Designing a minibinder against a YCII-related domain

An isoleucine sits on a helix of the target, next to a glutamate and a few residues from an aspartate, offering a hydrophobic side chain amid negative charges. The target is a YCII-related domain-containing protein from Pseudomonadota, and its partner here is a 92-residue minibinder. All structures and effects on binding described here are computed predictions, with no laboratory measurement behind them.

Target sequence: MLYLVVLTYLRPLAEVDAQLAAHRAYLTEHYRAGHFLLSGPQDPRRGGVILARADAREIVETWVAQDPFHRAGVASYEIIGWQPLLRAAEVPECLAPAASVP

Starting binder: GEEARREAQRIHLALVDIFLNGFPTPESIRAAIAAAERFARETGSPLMKEYFRRFRDILKRDAGDPAKLHADLRKLKREYLKDAKADNERHR

This is the structural model for those sequences.
Amino acid sequence: MLYLVVLTYLRPLAEVDAQLAAHRAYLTEHYRAGHFLLSGPQDPRRGGVILARADAREIVETWVAQDPFHRAGVASYEIIGWQPLLRAAEVPECLAPAASVP
Amino acid sequence: GEEARREAQRIHLALVDIFLNGFPTPESIRAAIAAAERFARETGSPLMKEYFRRFRDILKRDAGDPAKLHADLRKLKREYLKDAKADNERHR
Repeated sequence: MLYLVVLTYLRPLAEVDAQLAAHRAYLTEHYRAGHFLLSGPQDPRRGGVILARADAREIVETWVAQDPFHRAGVASYEIIGWQPLLRAAEVPECLAPAASVP
Repeated sequence: GEEARREAQRIHLALVDIFLNGFPTPESIRAAIAAAERFARETGSPLMKEYFRRFRDILKRDAGDPAKLHADLRKLKREYLKDAKADNERHR
């Protein structure tokens, strides 16, 4: 299943930026493991979004609890589980196996 | 059924690997304990019920000792992989 992890910054950007290197190292490990698919800052930069895949919401909750941003208290998190039913042809089927190309 | 049993196996392994490959925090340990309790209650697999409970118990026991937590989870994972393989063969 796919999960959107929506981060909202709780602290000024200077404090968020102080944690950014650690946060990016954390993201890199999860990309390498195949857990995270896409991520980036919101526009305007009031938070971020991570697209993740996992077999259960509780796995994602546990991942989030180890994020340096979470540990530092600079972001809050919303986890939205969803099942894509439609995909564009260029999105690989393995990322959304239940989705149809309209 | 067979898909539910395999899903429970994947979930257990994924949760264990969080603590073998990441840095445990008090909040992540609490989240994993709650997850293990729920999955132990919900699974219809006696093997998976046992392993979710053992994982929970290790987390509770070793929460303050990251080195011991890691060592105990490595041992649990080795035992789990052996027992899950045998269980899968019995269900073919």

On the binder's first helix, R10 forms a salt bridge with target D55, while I11, A14 and L15 gather around that isoleucine, target I59. Binder I18 and F19 rest against target T62. The following loop reaches target A65, Q66 and R71, and the second helix runs back from target H70 to E58.

The first mutant changes F to L at position 39, in the binder's second helix, and the predicted effect is negative. F39 lies against target E58, whereas the leucine version cannot be placed reliably on the target. A broad ring may cover the glutamate's carbon chain better than a smaller, branched group.

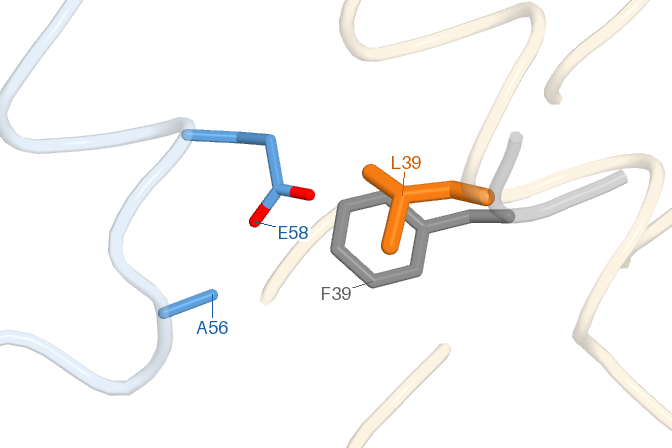
F to L at position 39, with the old side chain in gray, the new one in orange, and target A56 and E58 in blue. Each close-up shows one of several predicted models, with close polar atoms joined by dashes; the text goes by what most predictions agree on, which may be fewer bonds.

Changing L to K at position 15, in the first helix, also has a negative predicted effect. The leucine touches target I59, and with lysine no dependable binding arrangement emerges. The likely cost is burying a charge against a hydrophobic side chain.

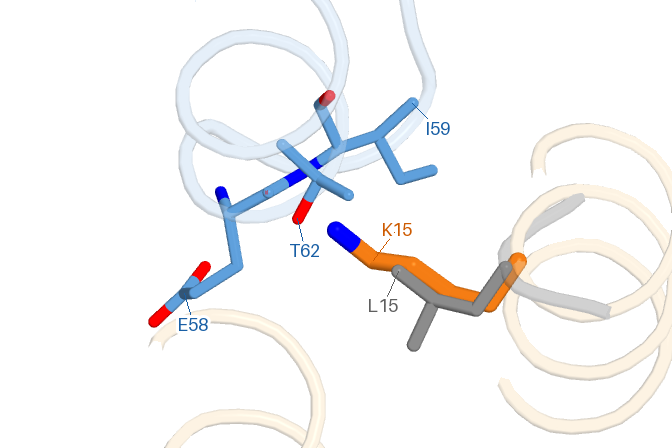
L to K at position 15, overlaid on the earlier design's pose, with target E58, I59 and T62.

For S to A at position 28, the predicted effect is negative. This second-helix serine fits against target A65 and Q66 and hydrogen bonds to the glutamine. With alanine the binder's placement becomes uncertain, suggesting that the hydroxyl helps seat the helix.

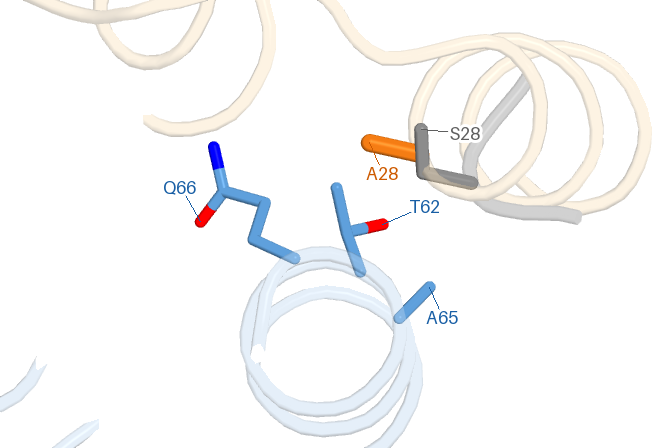
S to A at position 28, beside target T62, A65 and Q66.

The substitution L to R at position 81 is neutral in the prediction. Neither residue keeps a contact with the target from this spot on the fourth helix, which may explain the tolerance. Binder R38 gains packing against target E58, but the starting sequence remains the best design so far.

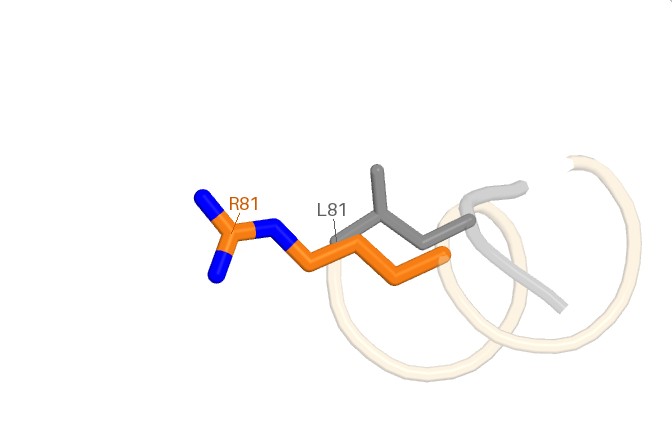
L to R at position 81, with no target residue near enough to draw.

With I to L at position 11, predicted binding is essentially unchanged. Both isomers reach from the first helix to target D55, A56 and I59, so the exact branching seems unimportant. Binder A31 picks up a contact with target T62, but the substitution is not kept.

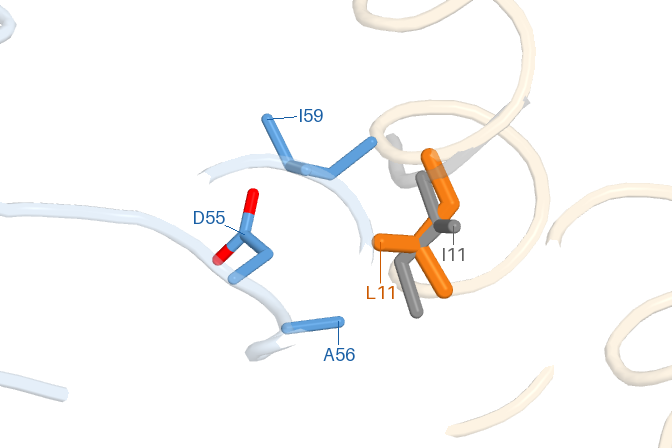
I to L at position 11, with target D55, A56 and I59.

Next comes I to P at position 18, whose predicted effect is negative. The isoleucine rests on target T62 and W63, while the proline mutant has no convincing docked position. Proline lacks the amide hydrogen needed for helical hydrogen bonding, so it probably distorts the first helix.

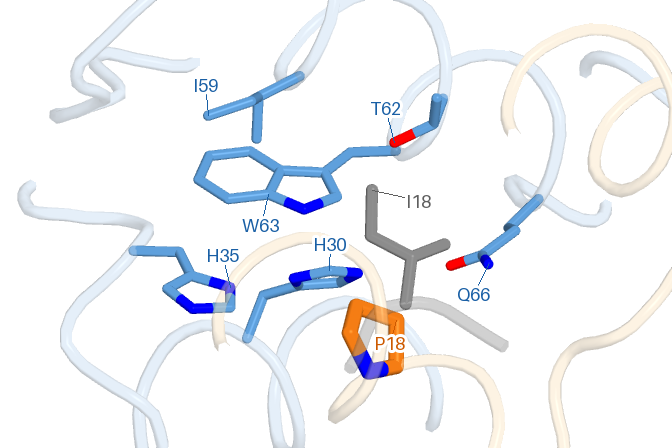
I to P at position 18, with target residues including I59, T62, W63 and Q66.

The mutant carrying A to R at position 32 has a negative predicted effect. This second-helix alanine only grazes target T62, and with arginine the complex is no longer well defined. There may be too little room for a long, charged side chain.

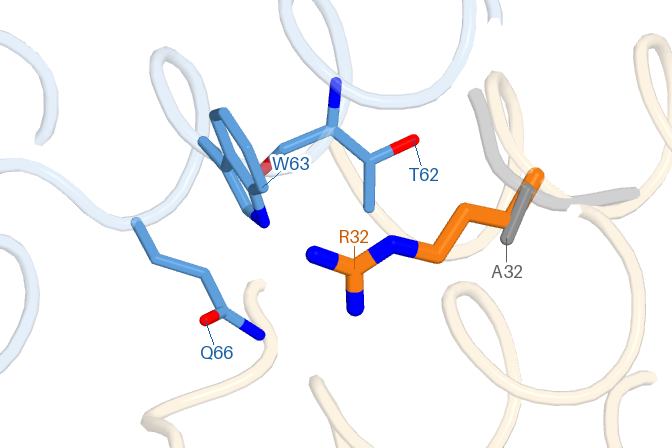
A to R at position 32, superimposed on the earlier design's pose, near target T62, W63 and Q66.

For N to R at position 21, the predicted effect is again negative. The asparagine, late in the first helix, has no persistent partner on the target, yet arginine leaves the binder's placement in doubt. The contacts do not explain this result.

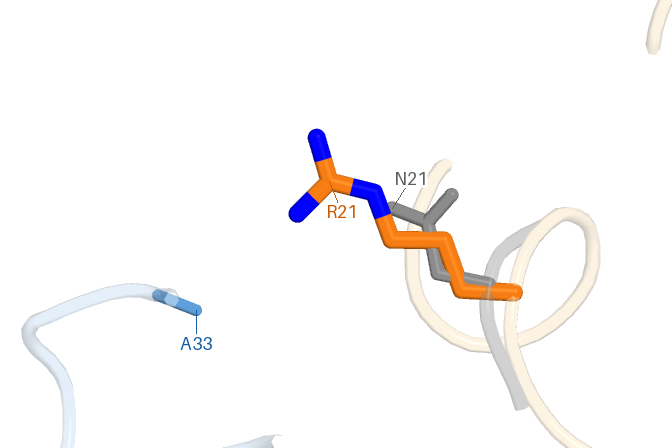
N to R at position 21, with target A33.

Changing E to R at position 7 has a strongly positive predicted effect. The glutamate, on the first helix, hardly reaches target D55, whereas arginine hydrogen bonds to that residue's backbone. Reversing the charge plausibly also turns repulsion from the aspartate into attraction. This mutant becomes the best design so far, and R7 is carried forward.

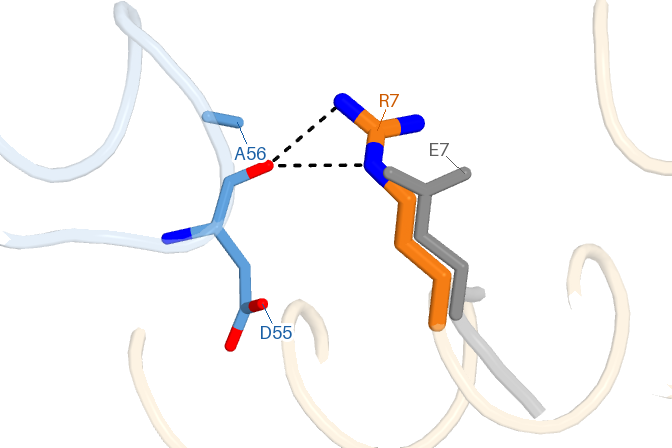
E to R at position 7, beside target D55 and A56.

On this new background, S to A at position 28 is tried again, and the predicted effect is strongly negative. Without the serine that meets target A65 and Q66, the model again fails to settle on a bound arrangement. R7 apparently cannot compensate from the other end of the interface.

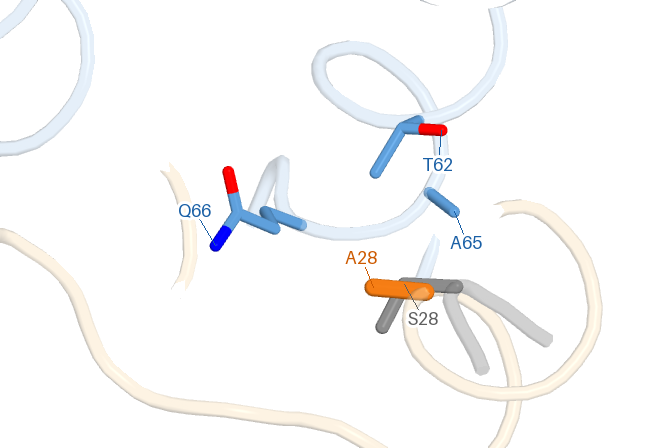
S to A at position 28, with target T62, A65 and Q66.

The substitution R to H at position 10 brings a large negative predicted effect. R10 lies along target D55 and forms a salt bridge with it, while the histidine mutant has no trustworthy placement. Shorter and mostly uncharged at neutral pH, histidine is probably a poor partner for the aspartate.

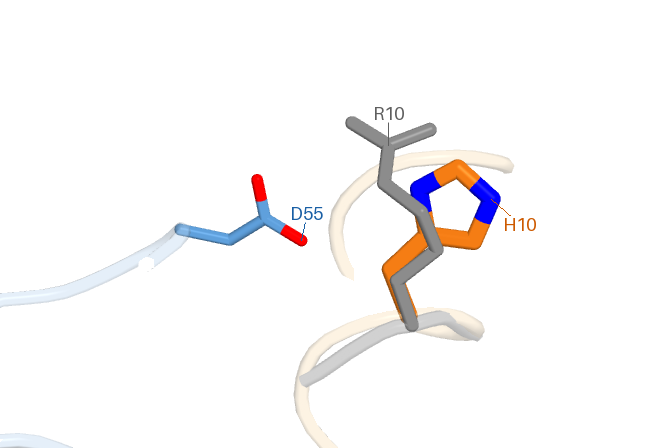
R to H at position 10, next to target D55.

With R to V at position 7, the predicted effect is negative. The hydrogen bond to the backbone of target D55 disappears, and valine makes no lasting contact in its place. This suggests that arginine contributes something of its own, beyond removing the original glutamate.

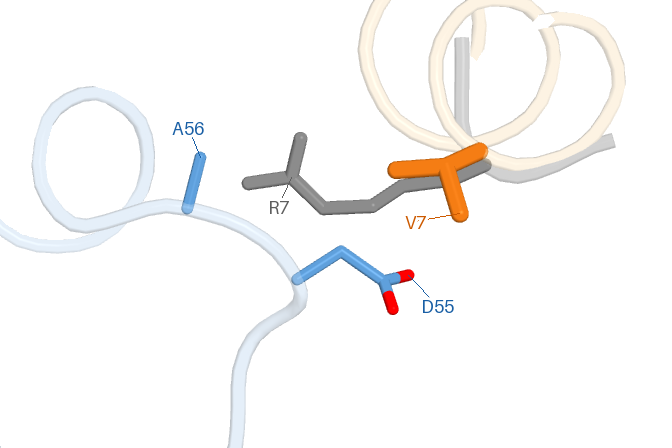
R to V at position 7, near target D55 and A56.

In the loop between the first two helices, F to I at position 23 has a positive predicted effect. Phenylalanine leans on target R71 and hydrogen bonds through its backbone to target Q66. Isoleucine keeps the bond but lacks the R71 contact in this model, while binder E27 gains packing against target A65. The smaller side chain may let the loop and adjoining helix settle more comfortably. I23 joins R7 in the best design so far.

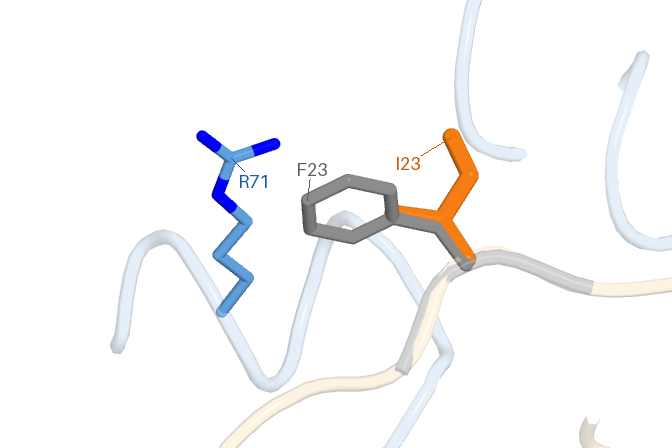
F to I at position 23, with target R71.

For A to I at position 31, the predicted effect is positive too. Alanine merely brushes target T62, whereas isoleucine extends from the second helix to both E61 and T62, probably filling spare space. Elsewhere, binder I18 gains a contact with target I59, and binder F39 loses one with target A56. I31 is kept.

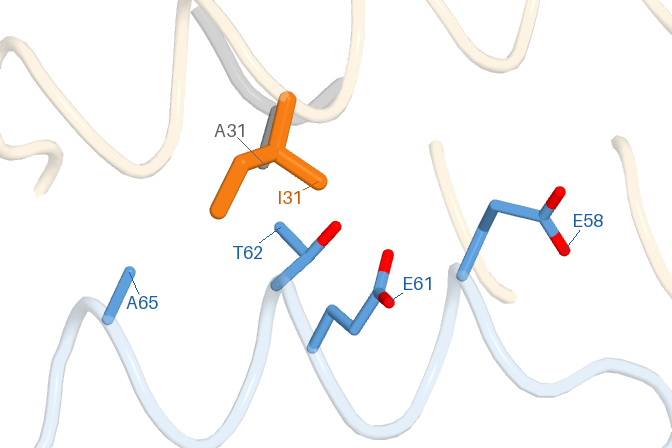
A to I at position 31, among target E58, E61, T62 and A65.

Changing F to L at position 19, in the first helix, has a strongly negative predicted effect. The ring covers target T62, but leucine only skims Q66. Hydrogen bonds from binder T25 to the backbone of target A65 and from binder S28 to target Q66 also vanish, although binder F39 regains target A56. The ring may therefore help position its neighbours as well as making its own contact.

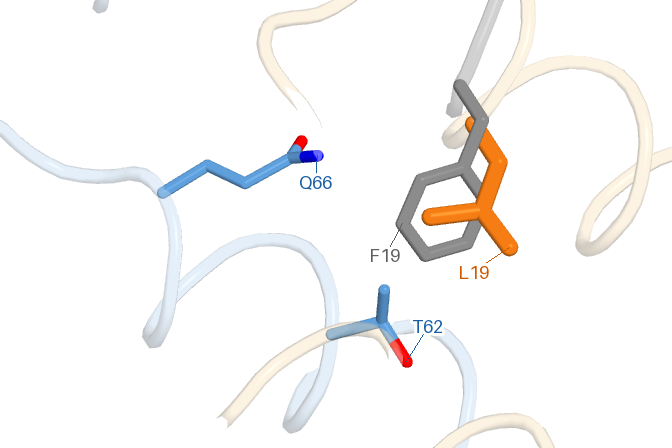
F to L at position 19, beside target T62 and Q66.

The substitution I to A at position 18 has a positive predicted effect. Isoleucine's packing against target I59, T62 and W63 gives way to a hydrogen bond between the alanine's backbone and target Q66. Binder E27 stops packing against target H70, and binder S28 loses its hydrogen bond to Q66. A small side chain may let the backbone approach the glutamine, and alanine, unlike proline, suits a helix. A18 is kept.

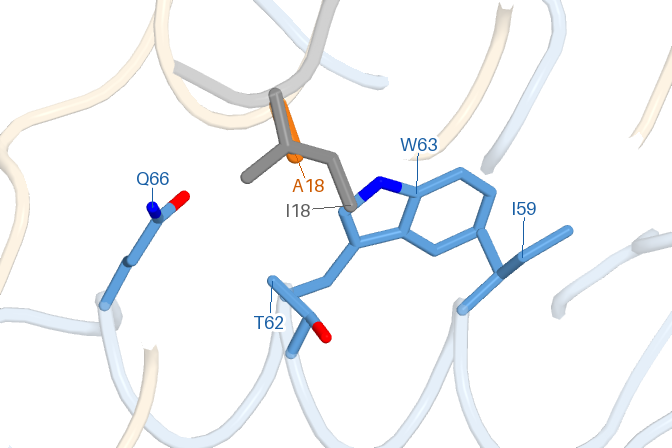
I to A at position 18, with target I59, T62, W63 and Q66.

This mutant is the best design overall, combining R7, A18, I23 and I31. Its predicted binding is far better than that of the start, and its interface is modelled with confidence.

Final binder: GEEARRRAQRIHLALVDAFLNGIPTPESIRIAIAAAERFARETGSPLMKEYFRRFRDILKRDAGDPAKLHADLRKLKREYLKDAKADNERHR

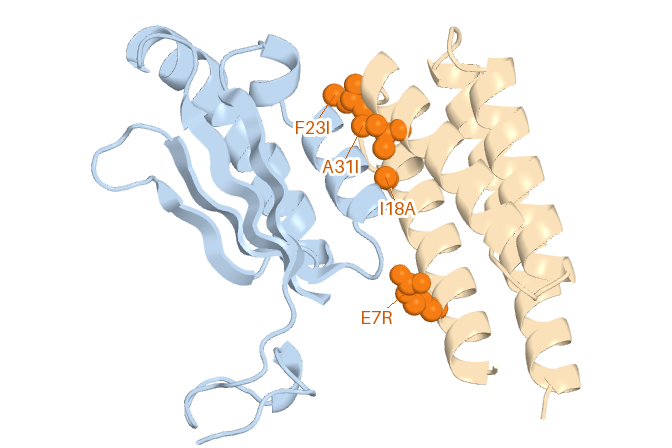
The final complex, with the target in pale blue, the binder in pale orange, and side chains that differ from the start as orange spheres.

Against this target, the predictions favor a hydrophobic centre bordered by long, positive side chains at the acidic end. Binder R7 and R10 engage the backbone and side chain of target D55, and R38, which is never varied, pairs with target E58. Around target I59, binder positions 11, 14 and 15 are nonpolar, with isoleucine or leucine serving about equally at 11. Phenylalanine is preferred to leucine at both 19 and 39, against target T62 and E58 respectively.

Elsewhere the favored size depends on the position: alanine at binder positions 18 and 32, and isoleucine at 23 and 31, which in the final model touch target R71 and E61 respectively. Target Q66 meets the backbone of binder A18 and also contacts binder S28. Serine is preferred to alanine there in both backgrounds tested, though its hydrogen bond is absent from the final model. On the binder, the predictions argue against glutamate or valine at 7, histidine at 10, lysine at 15, proline at 18, and arginine at 21 or 32. Added positive charge is expected to help beside the target's acidic loop, but brings no predicted benefit anywhere else it is tried.